Engineer: The binder covers a strand of large ribosomal subunit protein eL31, along with neighbouring strands, part of a helix and the chain's tail.

The target is: MKAEEKQEKPKLERVYTIPLSDVYNQPWSKRARKAARMVREFLQKHTKKEVKIAGDVNSAIWSRGMKHPPRKIRVNVEIKDNIATARLLK

The starting minibinder is: DEEFKEIVLEVLEEVLAEKYGEDGIDYVAVEFDSDGNVLAAYAGRLGTPKARTLTAEEIEELLRERLQ

Predicted structure:
Amino acid sequence: MKAEEKQEKPKLERVYTIPLSDVYNQPWSKRARKAARMVREFLQKHTKKEVKIAGDVNSAIWSRGMKHPPRKIRVNVEIKDNIATARLLK
Amino acid sequence: DEEFKEIVLEVLEEVLAEKYGEDGIDYVAVEFDSDGNVLAAYAGRLGTPKARTLTAEEIEELLRERLQ
């Protein structure tokens, strides 16, 4: 009996509130870019997986322009097969 | 399902901010299993030291108090 052969790992979901206010210590021209980097680095650090960022997350970061990234962003992260895929939660 | 996860995250952010103040918590994370059950939550500051960890039991208690 091969009970373990198809028993895939359950996918794990995490929702995060990622604070991005620290980017406002940067020159205004670098804030959104730093915010996007912070999101990726945060997820890499906390999941220790390969991180894929969906377009809606990037859109949320850049939607108010380079100078005014959101001060926090909420993401739903699906962790499956050593890949963490982040999508915008809201 | 995503609505539930958003509510859980929002409630925990509010409760932890009340408990530890505006400057005690930088982030909150909530972990769910594949059935949608809450496994744990983590809250802390972006730089070490370690995040505060909440058990599923603690999280359920907080949610019950808030959502009633």

How do they meet?

Analyst: All the structures and outcomes here are computed predictions, and none is confirmed by experiment. Binder Val28, Val30 and Phe32, in the first strand, form backbone hydrogen bonds with target Thr17, Val15 and Glu13. The binder's first helix lies over target Val15 and reaches the basic Arg74 and Arg87, while binder Tyr27 and Leu46 cover a hydrophobic patch at target Pro19 and Phe42.

Engineer: What does leucine 46 to valine do, in a binder loop?

Analyst: Predicted binding is about the same, so the starting design remains the current lead. Valine is shorter than leucine but still rests against target Pro19 and Phe42.

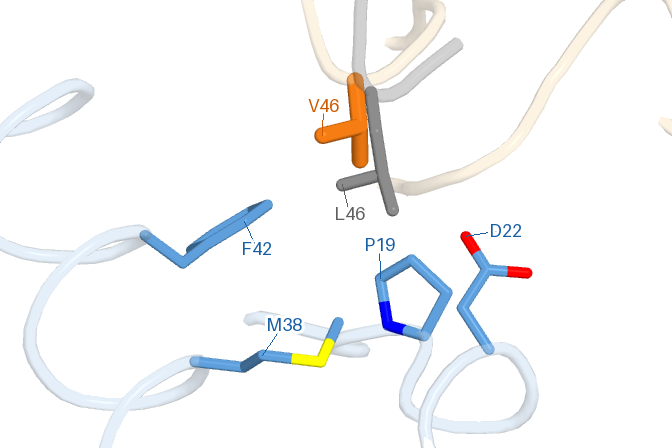
Leucine 46 to valine, with the old side chain gray, the new one orange, and target residues including Pro19 and Phe42 blue. Dashes in these pictures mark polar contacts in a single prediction; the text follows the consensus of the predictions, so the two can differ.

Engineer: And leucine 9 to glutamine, in the first helix?

Analyst: This mutant is predicted to bind better and becomes the current lead. Leucine simply leans on target Val15 and Arg74. Glutamine keeps the Val15 contact and adds hydrogen bonds to that residue's backbone and to target Thr17. Satisfying those polar groups probably explains the gain, even though binder Tyr27 loses touch with target Pro19.

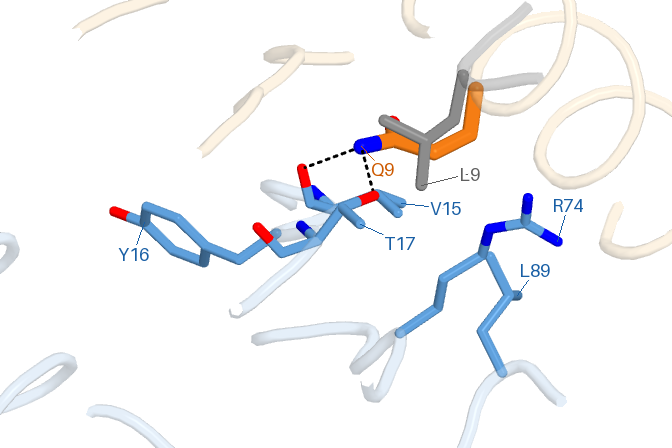
Leucine 9 to glutamine, beside target Val15, Thr17 and Arg74.

Engineer: What about combining glutamate 6 to phenylalanine, glutamine 9 to isoleucine, valine 28 to leucine and leucine 39 to glutamate?

Analyst: Predicted binding is far weaker, and the binder cannot be placed reliably. In the current lead, binder Glu6 touches target Leu89, Val28 pairs with target Thr17, and Leu39, in the second strand, grazes target Leu12. Isoleucine cannot make the side-chain hydrogen bonds of Gln9, but no single replacement can be blamed.

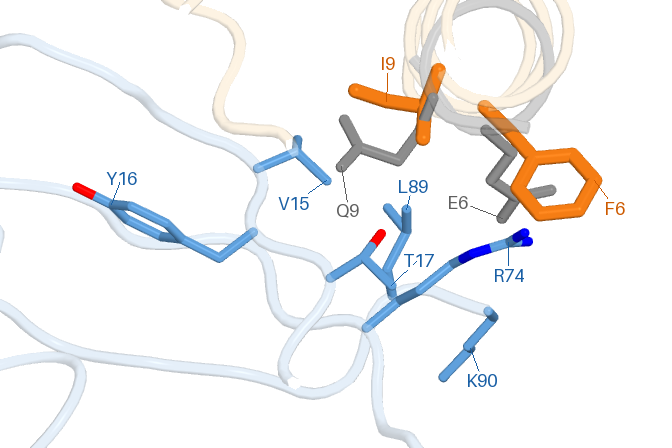
Glutamine 9 to isoleucine and glutamate 6 to phenylalanine, near target Val15, Thr17, Arg74 and Leu89.

Engineer: How does the binder's glutamate 13 to histidine fare, further along the first helix?

Analyst: It is a much poorer predicted binder. The glutamate hydrogen-bonds to target Thr17 and forms salt bridges with target Lys72 and Arg74. Histidine's contacts are uncertain, but a mostly neutral ring is presumably a poor substitute for a negative charge beside those basic residues.

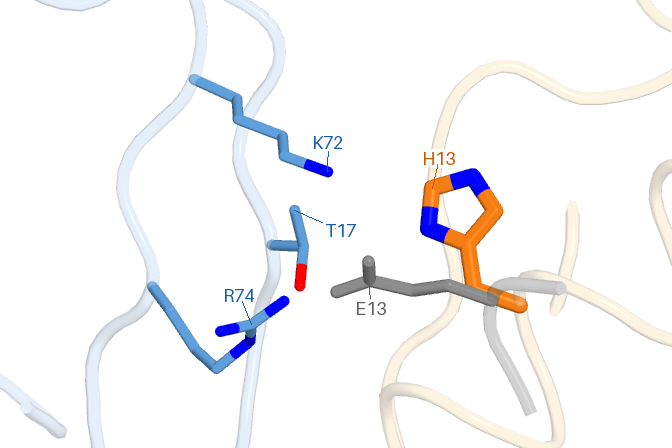
Binder glutamate 13 to histidine, with target Thr17, Lys72 and Arg74.

Engineer: What happens with glutamate 31 to leucine, in the first strand?

Analyst: The mutant is predicted to bind worse. Leucine still lies against target Arg14 but gives up the salt bridge to it, while binder Ser34 gains a contact with target Lys11. The cause could be the missing charge or a bulky hydrophobic group in a polar spot; this mutant alone cannot separate them.

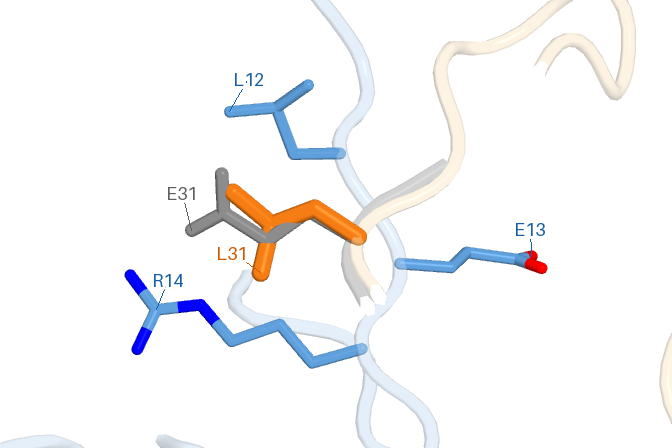
Glutamate 31 to leucine, alongside target Leu12, Glu13 and Arg14.

Engineer: And glutamine 9 to tyrosine?

Analyst: Predicted binding weakens sharply, leaving no dependable picture of the complex. Tyrosine can form hydrogen bonds, but its large, rigid ring probably cannot put the hydroxyl where glutamine's amide meets target Thr17 and the Val15 backbone. Gln9 stays.

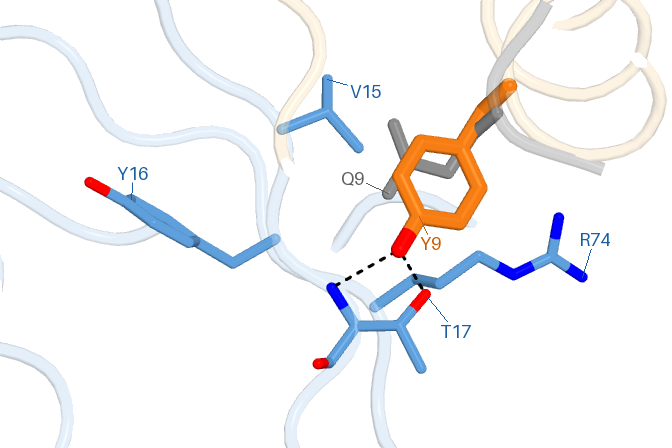
Glutamine 9 to tyrosine, near target Val15, Thr17 and Arg74.

Engineer: What does leucine 46 to valine do now that the binder carries Gln9?

Analyst: This time it gives a better predicted binder, and Val46 joins the current lead. Both side chains touch target Pro19 and Phe42, so the contacts do not explain the gain. A replacement that is neutral in one sequence can apparently help in another.

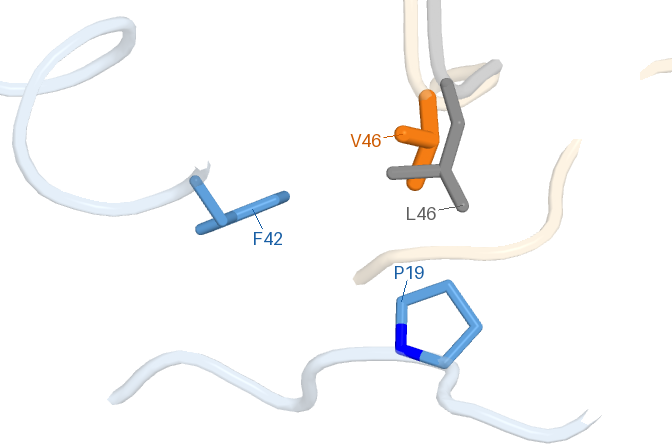
Leucine 46 to valine, with target Pro19 and Phe42.

Engineer: How about alanine 29 to valine, in the first strand?

Analyst: Predicted binding is weaker, so the current lead is unchanged. Alanine touches target Tyr16, and valine reaches target Arg14 as well, but binder Val46 loses contact with target Phe42. The added bulk may shift how this particular sequence sits on the target.

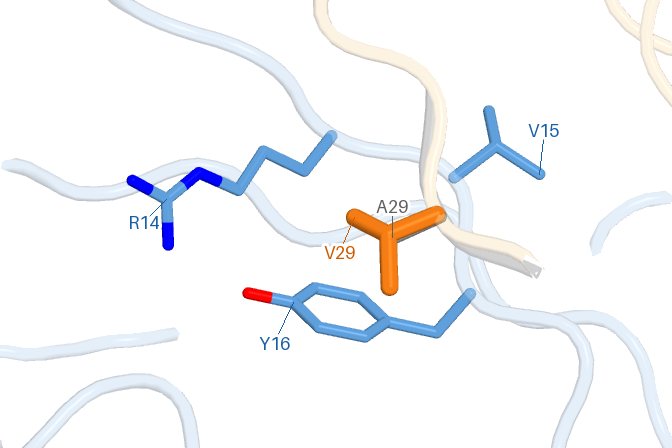
Alanine 29 to valine, beside target Arg14, Val15 and Tyr16.

Engineer: And phenylalanine 32 to tyrosine, on the same strand?

Analyst: That mutant is predicted to bind better and is carried forward. Either residue forms a backbone hydrogen bond with target Glu13 and sits against target Val15. Tyrosine keeps the aromatic ring, and its hydroxyl has no evident new partner, so the reason is unclear.

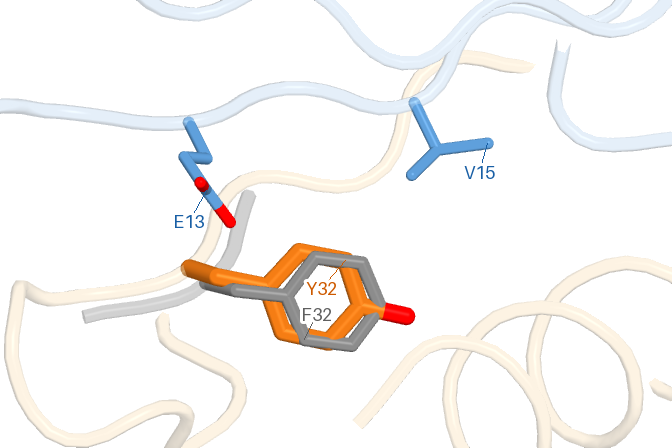
Phenylalanine 32 to tyrosine, with target Glu13 and Val15.

Engineer: What comes of changing the binder's glutamate 13 to asparagine?

Analyst: It is predicted to bind far worse. Asparagine still touches and hydrogen-bonds to target Thr17, but the salt bridges to target Lys72 and Arg74 disappear, as does a contact between binder Asp26 and target Pro19. Together with the histidine mutant, this suggests that the position needs glutamate's charge, and perhaps its reach.

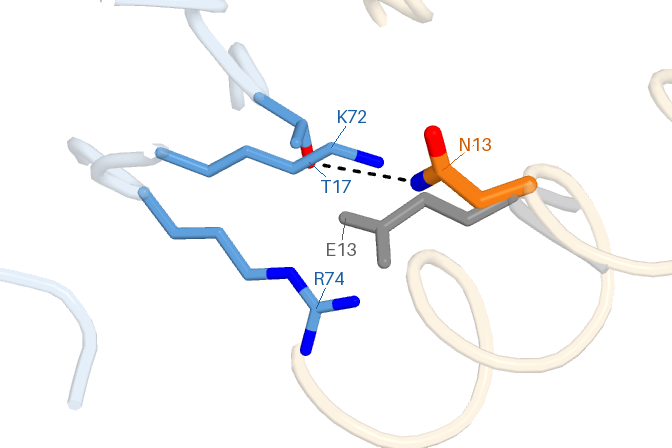
Binder glutamate 13 to asparagine, near target Thr17, Lys72 and Arg74.

Engineer: And glutamate 31 to glycine?

Analyst: Predicted binding hardly changes, and the current lead keeps Glu31. Glycine loses the salt bridge to target Arg14 and only brushes that residue and target Glu13. The bridge therefore looks dispensable, and leucine's penalty more likely comes from its own bulk or hydrophobicity.

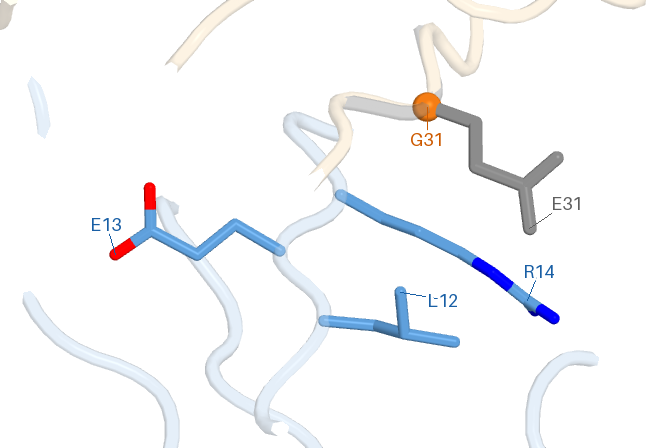
Glutamate 31 to glycine, alongside target Leu12, Glu13 and Arg14.

Engineer: What about tyrosine 27 to tryptophan, in the first strand?

Analyst: It is predicted to bind about equally well, so Tyr27 stays. Tryptophan covers target Phe42 and His46 as tyrosine does, suggesting that either ring suits these aromatic neighbours. Binder Val46 loses its contact with target Phe42 at no apparent net cost.

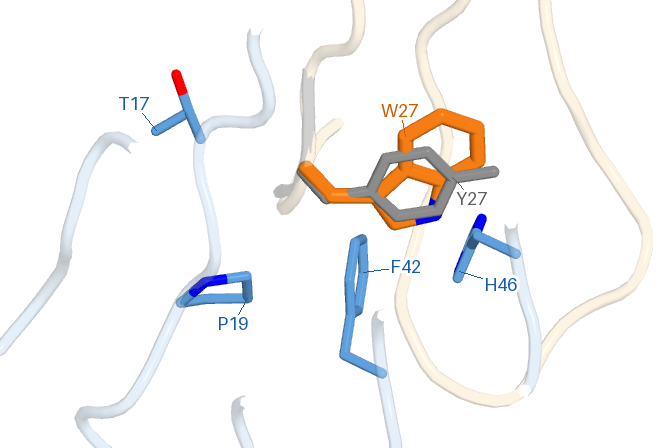
Tyrosine 27 to tryptophan, with target Pro19, Phe42 and His46.

Engineer: And tyrosine 27 to isoleucine?

Analyst: This is a poorer predicted binder. Isoleucine keeps target Phe42 and picks up Pro19, but no longer reaches His46. Binder Val46 also parts from target Phe42, though that happens with tryptophan too, so the missing ring and its His46 contact are the likelier cause.

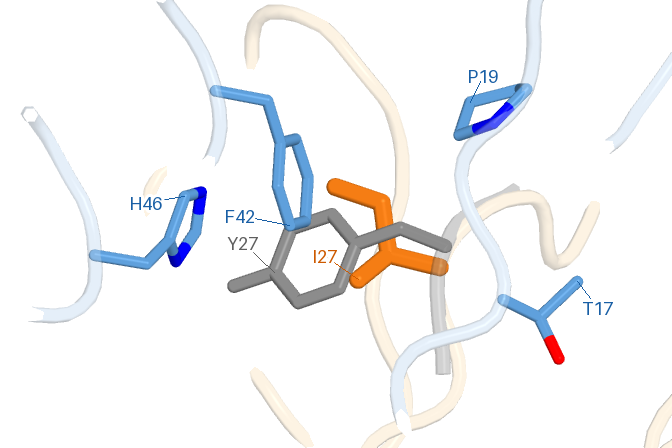
Tyrosine 27 to isoleucine, near target Pro19, Phe42 and His46.

Engineer: How does a mutant fare with lysine 5 to arginine, tyrosine 32 to phenylalanine, alanine 40 to methionine and leucine 54 to phenylalanine?

Analyst: Its predicted binding is much weaker, and its position on the target is unresolved. In the current lead, Lys5 of the first helix forms a salt bridge with target Glu13 and touches target Val15 and Leu89. Phe32 reverses an earlier gain. Binder Ala40 and Leu54, in the second and third strands, have no consistent target contact, so enlarging them might disturb the binder's own fold. These effects cannot be separated.

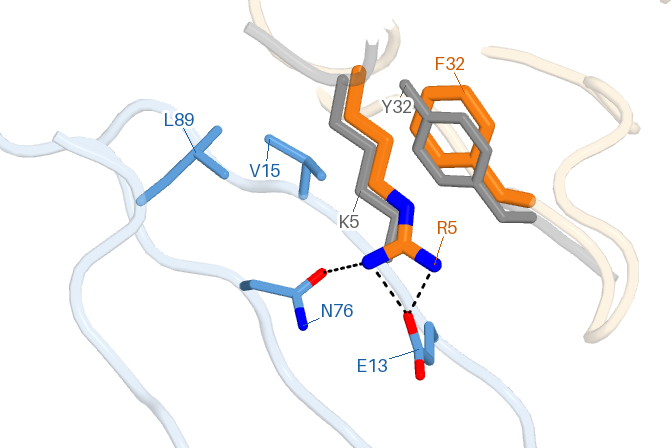
Lysine 5 to arginine and tyrosine 32 to phenylalanine, with target Glu13, Val15, Asn76 and Leu89.

Engineer: What about combining glutamate 2 to aspartate, lysine 19 to arginine, aspartate 26 to asparagine and alanine 29 to valine?

Analyst: Predicted binding is stronger, and all four enter the current lead. In the first helix, Glu2 touches only target Leu89 beforehand. Asp2 keeps that contact, forms a salt bridge with target Arg87, and touches target Lys90 while hydrogen-bonding to its backbone. Binder Lys5 gains a hydrogen bond to target Asn76, though it nears the like charge of Arg87, and binder Glu6 gains a salt bridge to target Arg74.

Binder position 19, in the same helix, still has no lasting target contact, and position 26 touches target Pro19 either way. Val29 again adds target Arg14 to its Tyr16 contact. Since it weakens predicted binding alone, it may be merely tolerated here, and no one replacement earns the credit.

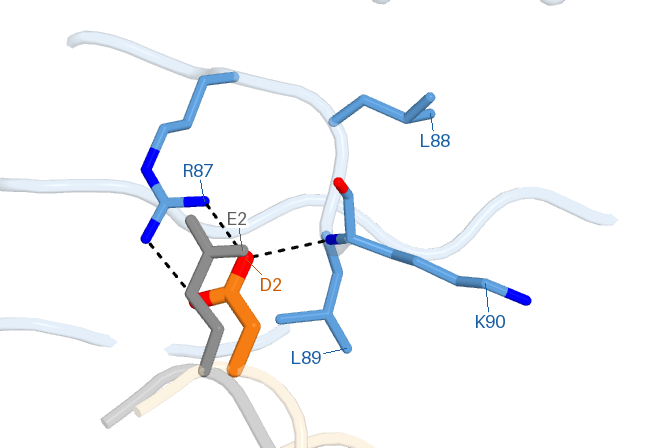
Glutamate 2 to aspartate, beside target Arg87, Leu89 and Lys90.

Engineer: And glutamine 9 to glutamate?

Analyst: The mutant is predicted to bind far worse, with no trustworthy bound arrangement. Gln9 lies against target Val15 and Arg74 and hydrogen-bonds to Thr17 and the Val15 backbone. Glutamate has nearly the same shape, but its charged side chain cannot donate a hydrogen bond, which probably outweighs any attraction to Arg74.

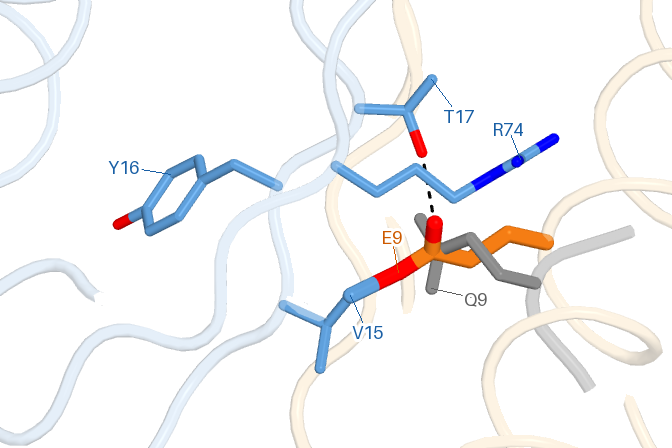
Glutamine 9 to glutamate, with target Val15, Thr17 and Arg74.

Engineer: Which design comes out best overall?

Analyst: The one carrying Asp2, Gln9, Arg19, Asn26, Val29, Tyr32 and Val46. It is predicted to bind far better than the start, with a confidently modelled interface.

Its sequence is: DDEFKEIVQEVLEEVLAERYGEDGINYVVVEYDSDGNVLAAYAGRVGTPKARTLTAEEIEELLRERLQ

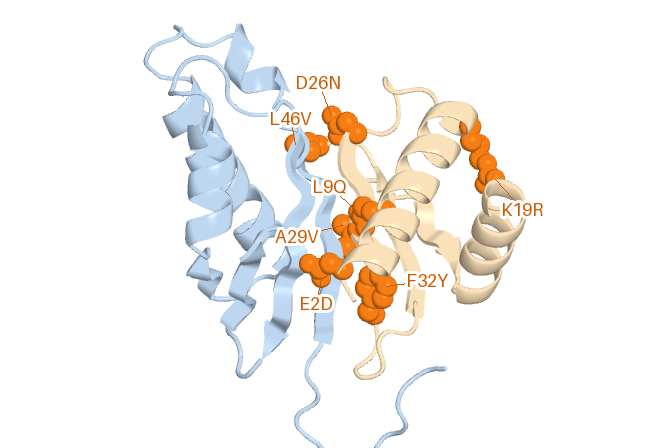
The whole final complex, with the target pale blue, the binder pale orange, and side chains that differ from the start as orange spheres.

Engineer: So what does this target want from a binder?

Analyst: The predictions favor a strand that pairs with the target's backbone through binder positions 28, 30 and 32, beside a helix with well-matched polar groups. The clearest preferences are glutamine at binder position 9, for target Val15 and Thr17, and glutamate at 13, for target Lys72 and Arg74. Acidic residues at 2 and 6 and lysine at 5 complement nearby target charges, though none is tested alone.

Around target Phe42, the predictions favor an aromatic ring at binder position 27 and a compact hydrophobic residue such as valine at 46. Against target Val15, they prefer tyrosine to phenylalanine at 32. They argue against tyrosine or glutamate at 9, losing the charge at 13, isoleucine at 27 and enlarging 29 to valine on its own. Position 31 can apparently do without its salt bridge, but leucine is best avoided there.